Antibody Fv design against an Oscillospiraceae helix-turn-helix protein

This site asked an antibody to cover hydrophobic side chains while also accommodating the acidic groups and exposed backbone beside them. It spanned helices and adjoining loops of a helix-turn-helix protein from Oscillospiraceae. Binding was never measured; all structures and outcomes were computed predictions.

Target sequence: MSVFTENLLKLRKQRKLSQEDAALGCGIAYRSYRRYEAGEREPTLSALVALADFYQVTLDDLVGRSAQM

Starting Fv: VH: QVQLVQSGAEVKQPGSSVKVSCKTSGDTLDHYMMNWVRQAPGQGLEWMGGIIPSPGLTKYAQRFQGRLLITADESATSVYMELSSLRSDDTAVYYCARLDEEGDPGFALTYWGQGTLVTVSS VL: DIQMTQSPSSLSASVGDRVTITCRASQGFNDNLAWYQQKPGKVPKLLIYAVSNLHSGVPSRFSGSGSGTDFTLTISSLQPEDVATYYCQKYYYMQVTFGQGTKVDIK

This is the structural model for those sequences.
């Protein structure tokens, strides 16, 4: 499990969202969201930005380049 | 067939509040975003805000923050908007419109309510 | 917030003409862009979703194209029943933004 997938799971659970509703909020297809969180596929740049914007975190936080999360 | 049925027209005084309901009937999806969109006479469509009913996650257009409250009652399959501190330029038709994340058509407003006219008398 | 600018604000064309309406987003991070038709006194009707996908029951003379920040709705041969106002709309992380609308009339 990468830091990204752990952070994504943590952010979703903190907000008490299902994967379906998180995908809906991000504007990302549910199947793609599920694969990102499972580590089965890396997000595109646009998907990564959408995730960061939806969860209101920096890209550095999301991908594990910061000391915070 | 999904149908969105809204509450009836309202006439309000300036400074008051209005609450409009949007009830979903027919084949319901488990995961959707319900949106409120208004249209003043002769004007374009203006998104006000929306809600993902579980767990009640809301987003508001900046100009309506502080005046608009969107809520959901899943037991009644209904979503509500309440707009406070009404002004004459809030006179408009208010629509609920449903956005789904999957299938055809993904992330678009496929289902619209019939609209609710709210008139704010001067 | 994402802003959507449509052009033109209105146009008149003859039956059979090719009509093009453009929509520009202030930011371009996804292709969750839709087009709607609204006739007077009616609720808006979805025409195109995800830039170029034609919604079920929409005539094939309607098409969409574009990417990034610039998007286009085309009516290949304008018909009398196409007199309406057209809106683009973008969805981005629970934010919905409409263009100002384009009124299409017959000369």

Antibody residues carry H: or L: for the heavy or light chain, each numbered sequentially, and target residues have no prefix. Each candidate was compared with the parent sequence, the best design at that point.

The H:Ile52Lys/L:Met94Ser candidate showed a large loss of predicted affinity. H:Ile52 in CDR-H2 had rested against Asp21 and Leu24, while L:Met94 in CDR-L3 had covered Gly25 and Phe54 and made a backbone hydrogen bond with Gly25. The variant could not be placed reliably. Lost hydrophobic contact was a plausible cause, but neither swap could be singled out.

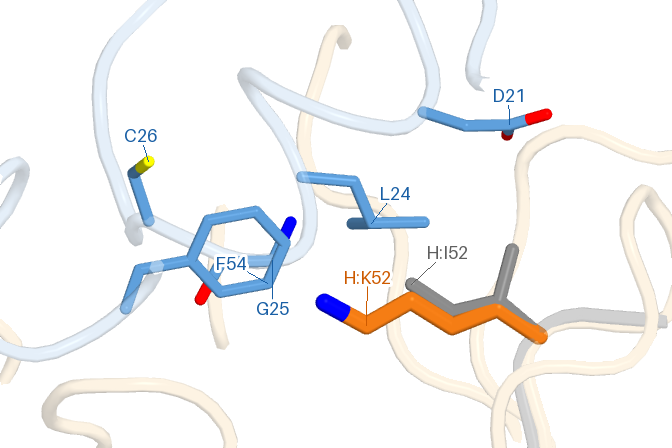
H:Ile52Lys overlaid on the parent pose near Asp21 and Leu24, with the old side chain gray, the new one orange and target residues blue. Only one of the repeated predictions is pictured each time, with dashes for its possible hydrogen bonds; the description keeps to bonds found in a majority of the models.

H:Phe107Leu likely disfavored complex formation. In CDR-H3, the phenyl ring had spanned Leu24, Gly27, Ile28 and Ala29, whereas leucine reached only Leu24 and Gly27. Hydrophobicity alone seemed insufficient, perhaps because a branched side chain covered this loop less well than a flat ring.

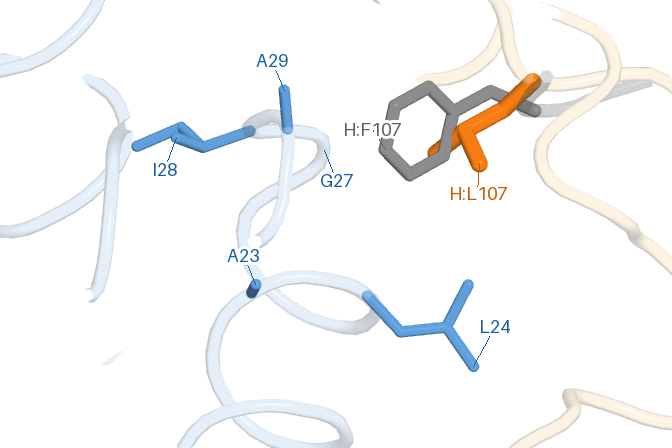
H:Phe107Leu beside Leu24, Gly27, Ile28 and Ala29.

For H:Pro55Ala/H:Leu57Met, predicted affinity improved greatly, and this candidate became the parent sequence. In CDR-H2, H:Pro55 had touched Leu17. Alanine instead lay against Asp21 and hydrogen-bonded to it through the backbone, and neighboring H:Ser54 also gained a bond to Asp21. H:Met57 kept leucine's contact with Phe54 and extended to Leu17. Elsewhere, H:Glu101 traded its bond to the Tyr30 backbone for contact with Ala29, and L:Met94 left Phe54. Proline lacks a backbone NH, so replacing it may have let the loop engage the carboxylate, although the swaps were not tested separately.

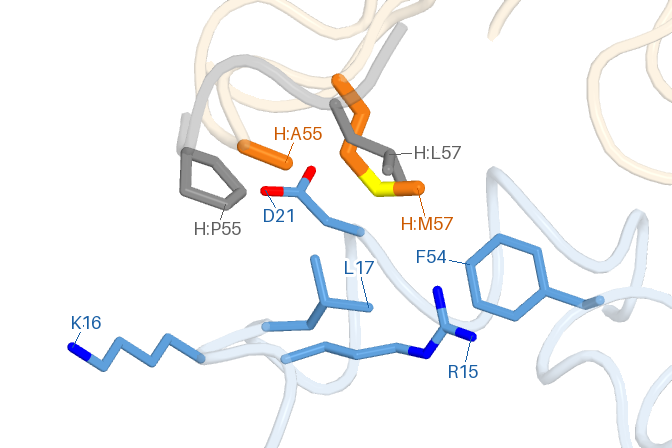
H:Pro55Ala/H:Leu57Met with Leu17, Asp21 and Phe54.

H:Glu101Lys gave about the same predicted affinity and was not kept. The CDR-H3 glutamate had touched Ala29, while lysine found no stable partner. Tolerance of a charge reversal suggested that this position contributed little.

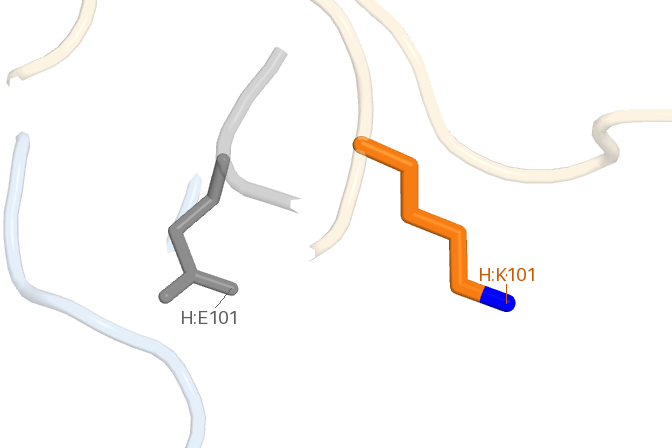
H:Glu101Lys, with the parent overlaid on the new pose and no target residue near enough to draw.

L:Tyr93Asn likely favored complex formation and was carried forward. The CDR-L3 tyrosine had leaned on Asp53 and Phe54, whereas asparagine only grazed them and Gly25. In CDR-L1, L:Asn30 gained a hydrogen bond to the Gly27 backbone as L:Phe29 left Val49. The smaller residue may have let the light chain settle more favorably against the target loop.

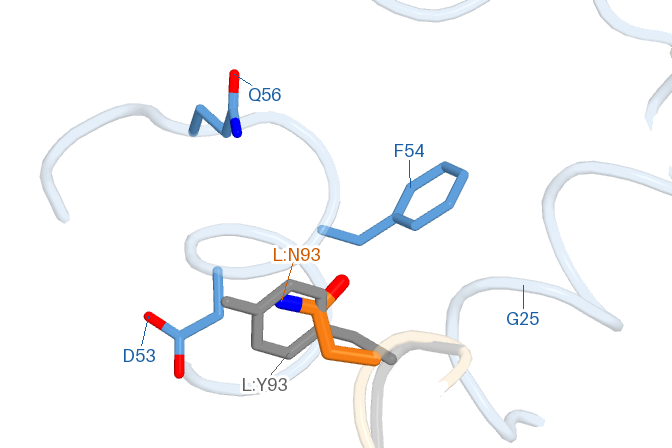
L:Tyr93Asn near Gly25, Asp53 and Phe54.

For H:Ala55Arg/H:Phe107Lys, modelled affinity declined sharply. Alanine had engaged Asp21 and phenylalanine had covered Leu24 and the adjoining loop, but no dependable arrangement emerged for their replacements. Long cationic side chains may have crowded the first site or suited the second poorly; their effects could not be separated.

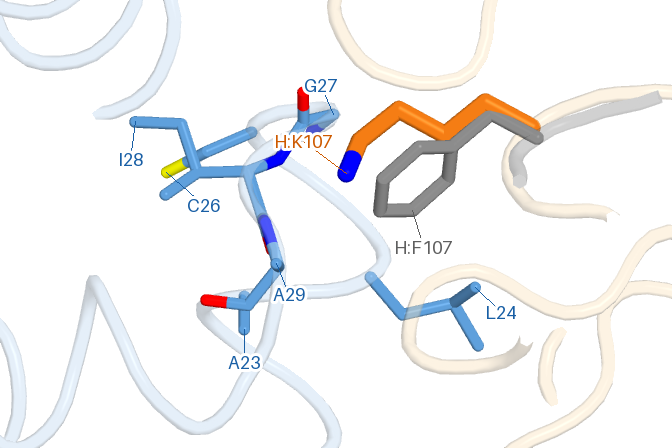
H:Phe107Lys overlaid on the parent pose beside Leu24, Gly27, Ile28 and Ala29.

L:Asn32His left predicted affinity level, so the parent sequence stood. Histidine preserved this CDR-L1 position's hydrogen bond to the Gly27 backbone and added packing there. L:Phe29 regained Val49, but L:Asn30 lost its bond to Gly27, possibly offsetting the gains.

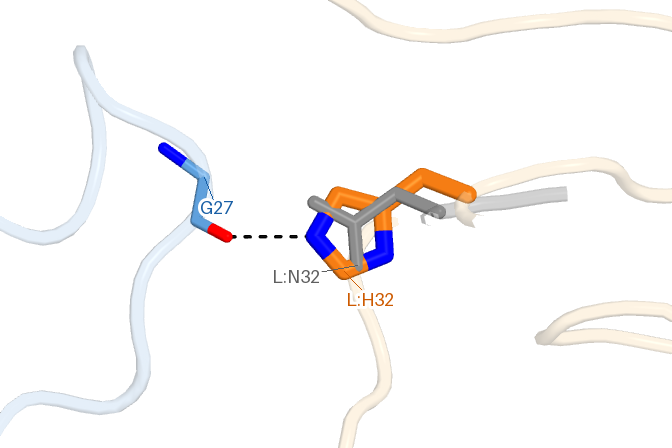
L:Asn32His next to Gly27.

H:Phe107His likely left complex formation unaffected and was not adopted. The imidazole still covered Leu24, Gly27 and Ile28, missing only Ala29. Set beside the leucine result, this suggested that a flat ring mattered more than strong hydrophobicity.

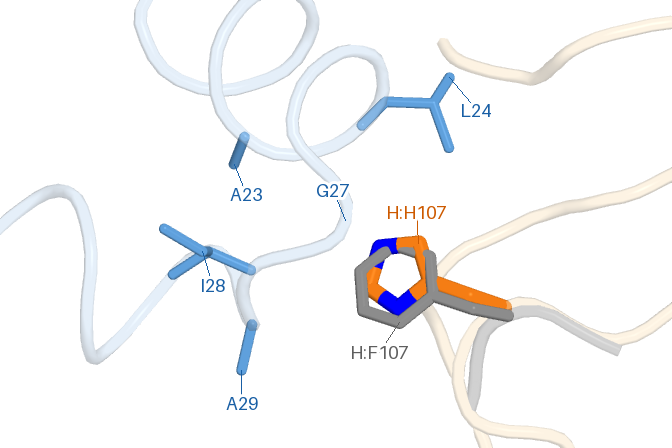
H:Phe107His with Leu24, Gly27, Ile28 and Ala29.

For H:Ile52Leu, computed affinity held steady, and isoleucine stayed. Both isomers met Asp21 and Leu24. H:Met33 and H:Leu99 gained contact with Leu24, and H:Asp104 with Ala29, while H:Met57 left Leu17, H:Phe107 left Ala29 and L:Met94 lost its bond to Gly25. These shifts apparently balanced.

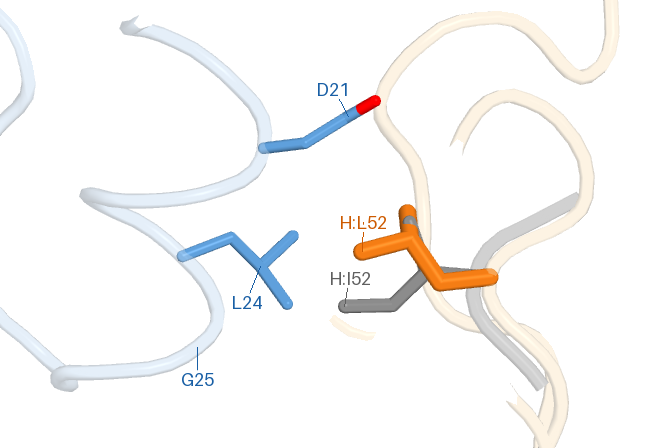
H:Ile52Leu beside Asp21, Leu24 and Gly25.

L:Tyr91Phe roughly matched the parent sequence in predicted affinity and did not replace it. Removing this CDR-L3 hydroxyl cost a hydrogen bond to the Leu24 backbone, but the ring stayed on Gly27. The bond was either dispensable or compensated, since H:Met33 reached Leu24 and H:Asp104 touched Ala29 and bonded to Ser32.

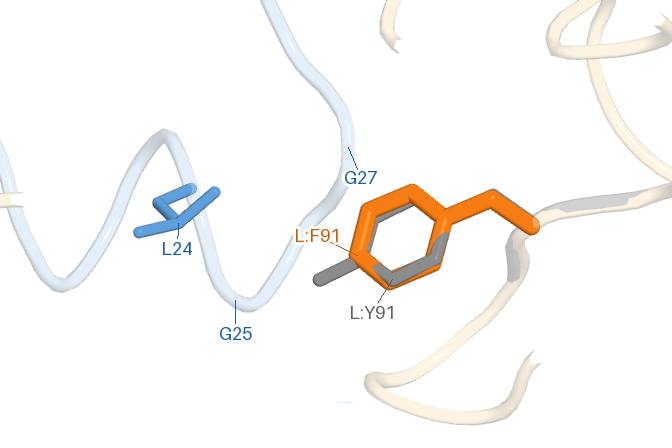
L:Tyr91Phe near Leu24, Gly25 and Gly27.

L:Asn30Gly/L:Tyr92Trp likely made little difference to complex formation and was not retained. Glycine gave up asparagine's bond to Gly27 and packing against Ser46, bonding to Ser46 through its backbone instead. In CDR-L3, tryptophan kept tyrosine's contacts with Ala50 and Asp53, including the hydrogen bond to Asp53, and added Val49. L:Asn93 also settled against Asp53. Both aromatic residues can donate a hydrogen bond, which may explain the tolerance.

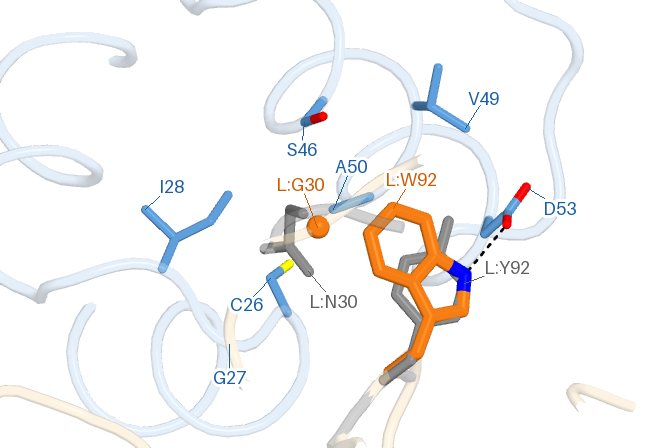
L:Asn30Gly/L:Tyr92Trp with Gly27, Ser46, Val49, Ala50 and Asp53.

For H:Met57Phe/H:Phe107Asp, expected affinity fell steeply. H:Phe57 still met Leu17 and Phe54, but H:Asp107 only brushed Leu24 and Gly27 and no longer reached Ile28 or Ala29. New contacts from H:Met33 to Leu24 and H:Asp104 to Ala29 did not make up the difference. Exchanging the ring for a short carboxylate seemed the likelier cause, though that swap was not isolated.

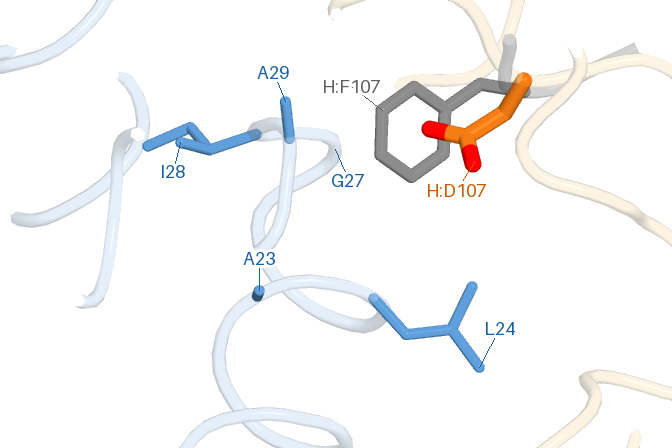
H:Phe107Asp near Leu24, Gly27, Ile28 and Ala29.

H:His31Tyr brought no clear change in predicted affinity, and histidine remained. Tyrosine kept the CDR-H1 contacts with Glu20 and Asp21 but lost the hydrogen bond to Asp21, and H:Ile52 drew away from that residue. The bond may have been expendable because CDR-H2 also donated to Asp21.

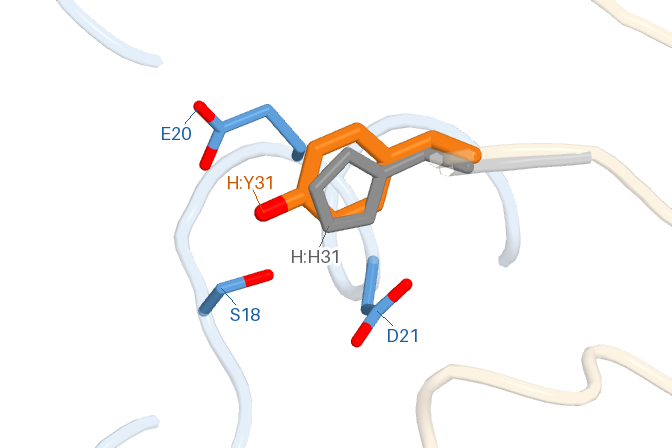
H:His31Tyr beside Ser18, Glu20 and Asp21.

H:Tyr32Trp was likely neutral for complex formation and was set aside. Both rings merely skimmed Leu24, consistent with a peripheral role for this CDR-H1 position.

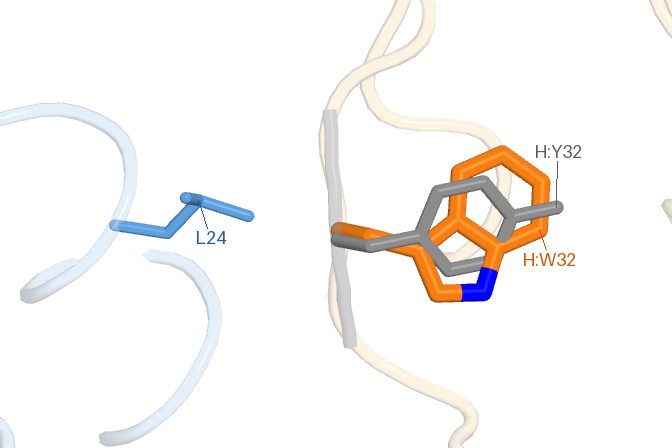
H:Tyr32Trp near Leu24.

For H:Met57Leu/H:Glu101Gln, modelled affinity held steady, leaving the parent sequence unchanged. Leucine reached both Leu17 and Phe54, as methionine had. H:Glu101, which in this parent lay against Tyr30 and bonded to its backbone, gave way to a glutamine touching Leu24. Tolerance of the original leucine hinted that H:Pro55Ala had driven the earlier gain, though the accompanying swap left this uncertain.

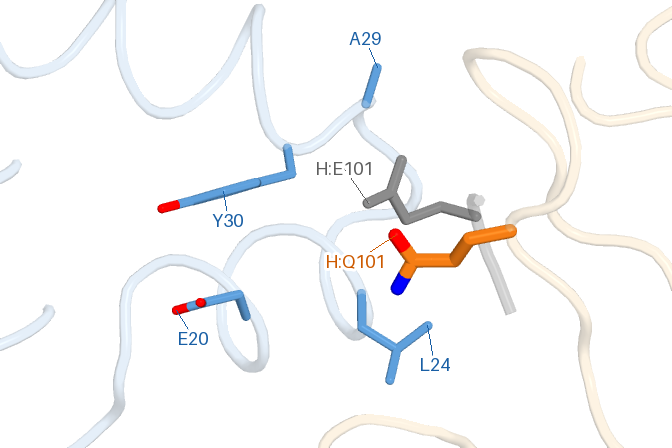
H:Glu101Gln with Glu20, Leu24, Ala29 and Tyr30.

H:Ser54Gly/L:Tyr91His produced a loss of predicted affinity. Glycine gave up serine's hydrogen bond to Asp21, and histidine made only glancing contact where tyrosine had bonded to Leu24 and covered Gly27. The bonds from L:Asn30 to Gly27 and L:Met94 to Gly25 also disappeared, and H:Phe107 left Ala29. Either swap, or both, could have loosened the interface.

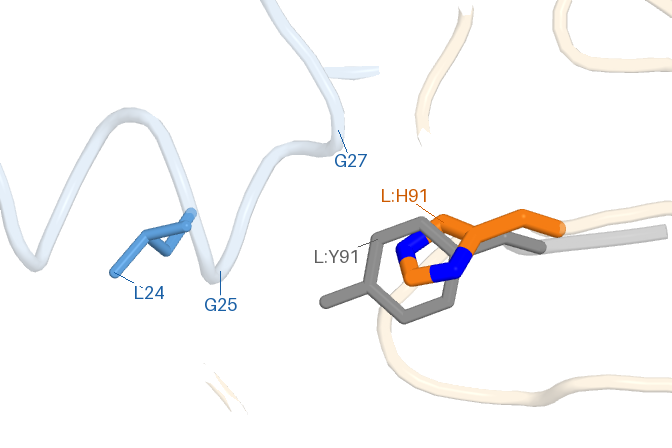
L:Tyr91His beside Leu24, Gly25 and Gly27.

L:Asn30Glu/L:Asn93Arg likely disfavored complex formation. Glutamate, lacking asparagine's side-chain donor, lost the bond to Gly27 and scarcely reached Ser46. Arginine restored close contact with Asp53 and Phe54, much as tyrosine had made before. Other candidates had shed the Gly27 bond without penalty, so the new charges or renewed bulk at L:93 may have mattered, but the contacts did not settle this.

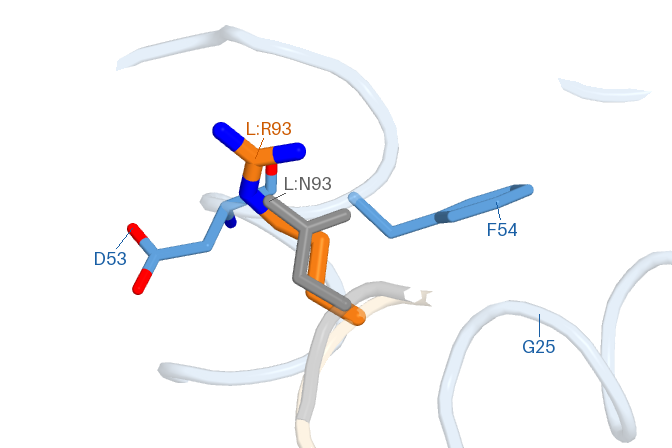
L:Asn93Arg near Gly25, Asp53 and Phe54.

The best design was H:Pro55Ala/H:Leu57Met/L:Tyr93Asn, which had a confidently modelled interface and was predicted to bind far better than the starting Fv.

Final Fv: VH: QVQLVQSGAEVKQPGSSVKVSCKTSGDTLDHYMMNWVRQAPGQGLEWMGGIIPSAGMTKYAQRFQGRLLITADESATSVYMELSSLRSDDTAVYYCARLDEEGDPGFALTYWGQGTLVTVSS VL: DIQMTQSPSSLSASVGDRVTITCRASQGFNDNLAWYQQKPGKVPKLLIYAVSNLHSGVPSRFSGSGSGTDFTLTISSLQPEDVATYYCQKYYNMQVTFGQGTKVDIK

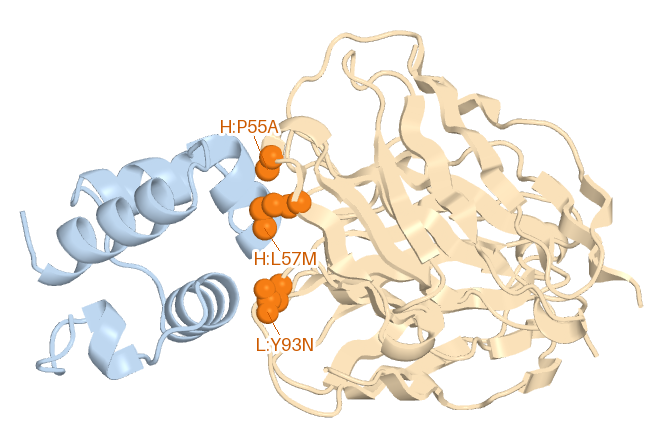
The final complex, with the target pale blue, the antibody pale orange and the side chains changed from the start as orange spheres.

Overall, the predictions favored a flat ring at H:107, phenylalanine or histidine, over Leu24, Gly27 and Ile28. Around Asp21 they favored hydrogen-bond donors, with serine at H:54 and a small residue with a free backbone NH at H:55. Aliphatic side chains suited H:52 against Leu24 and H:57 against Leu17 and Phe54. In the light chain, the favored arrangement met the target backbone through neutral polar residues at L:30 and L:32 and the main chain of L:Met94. It placed tyrosine or phenylalanine at L:91, an aromatic donor facing Asp53 at L:92, and compact asparagine at L:93. H:31, H:32 and H:101 tolerated the swaps tried.

The predictions argued against leucine at H:107, tyrosine at L:93 and probably proline at H:55. Paired swaps gave less certain warnings against charge at H:52, H:55, H:107, L:30 or L:93, and against glycine at H:54, histidine at L:91 or serine at L:94. Despite the site's acidic residues, no candidate that added positive charge improved predicted binding.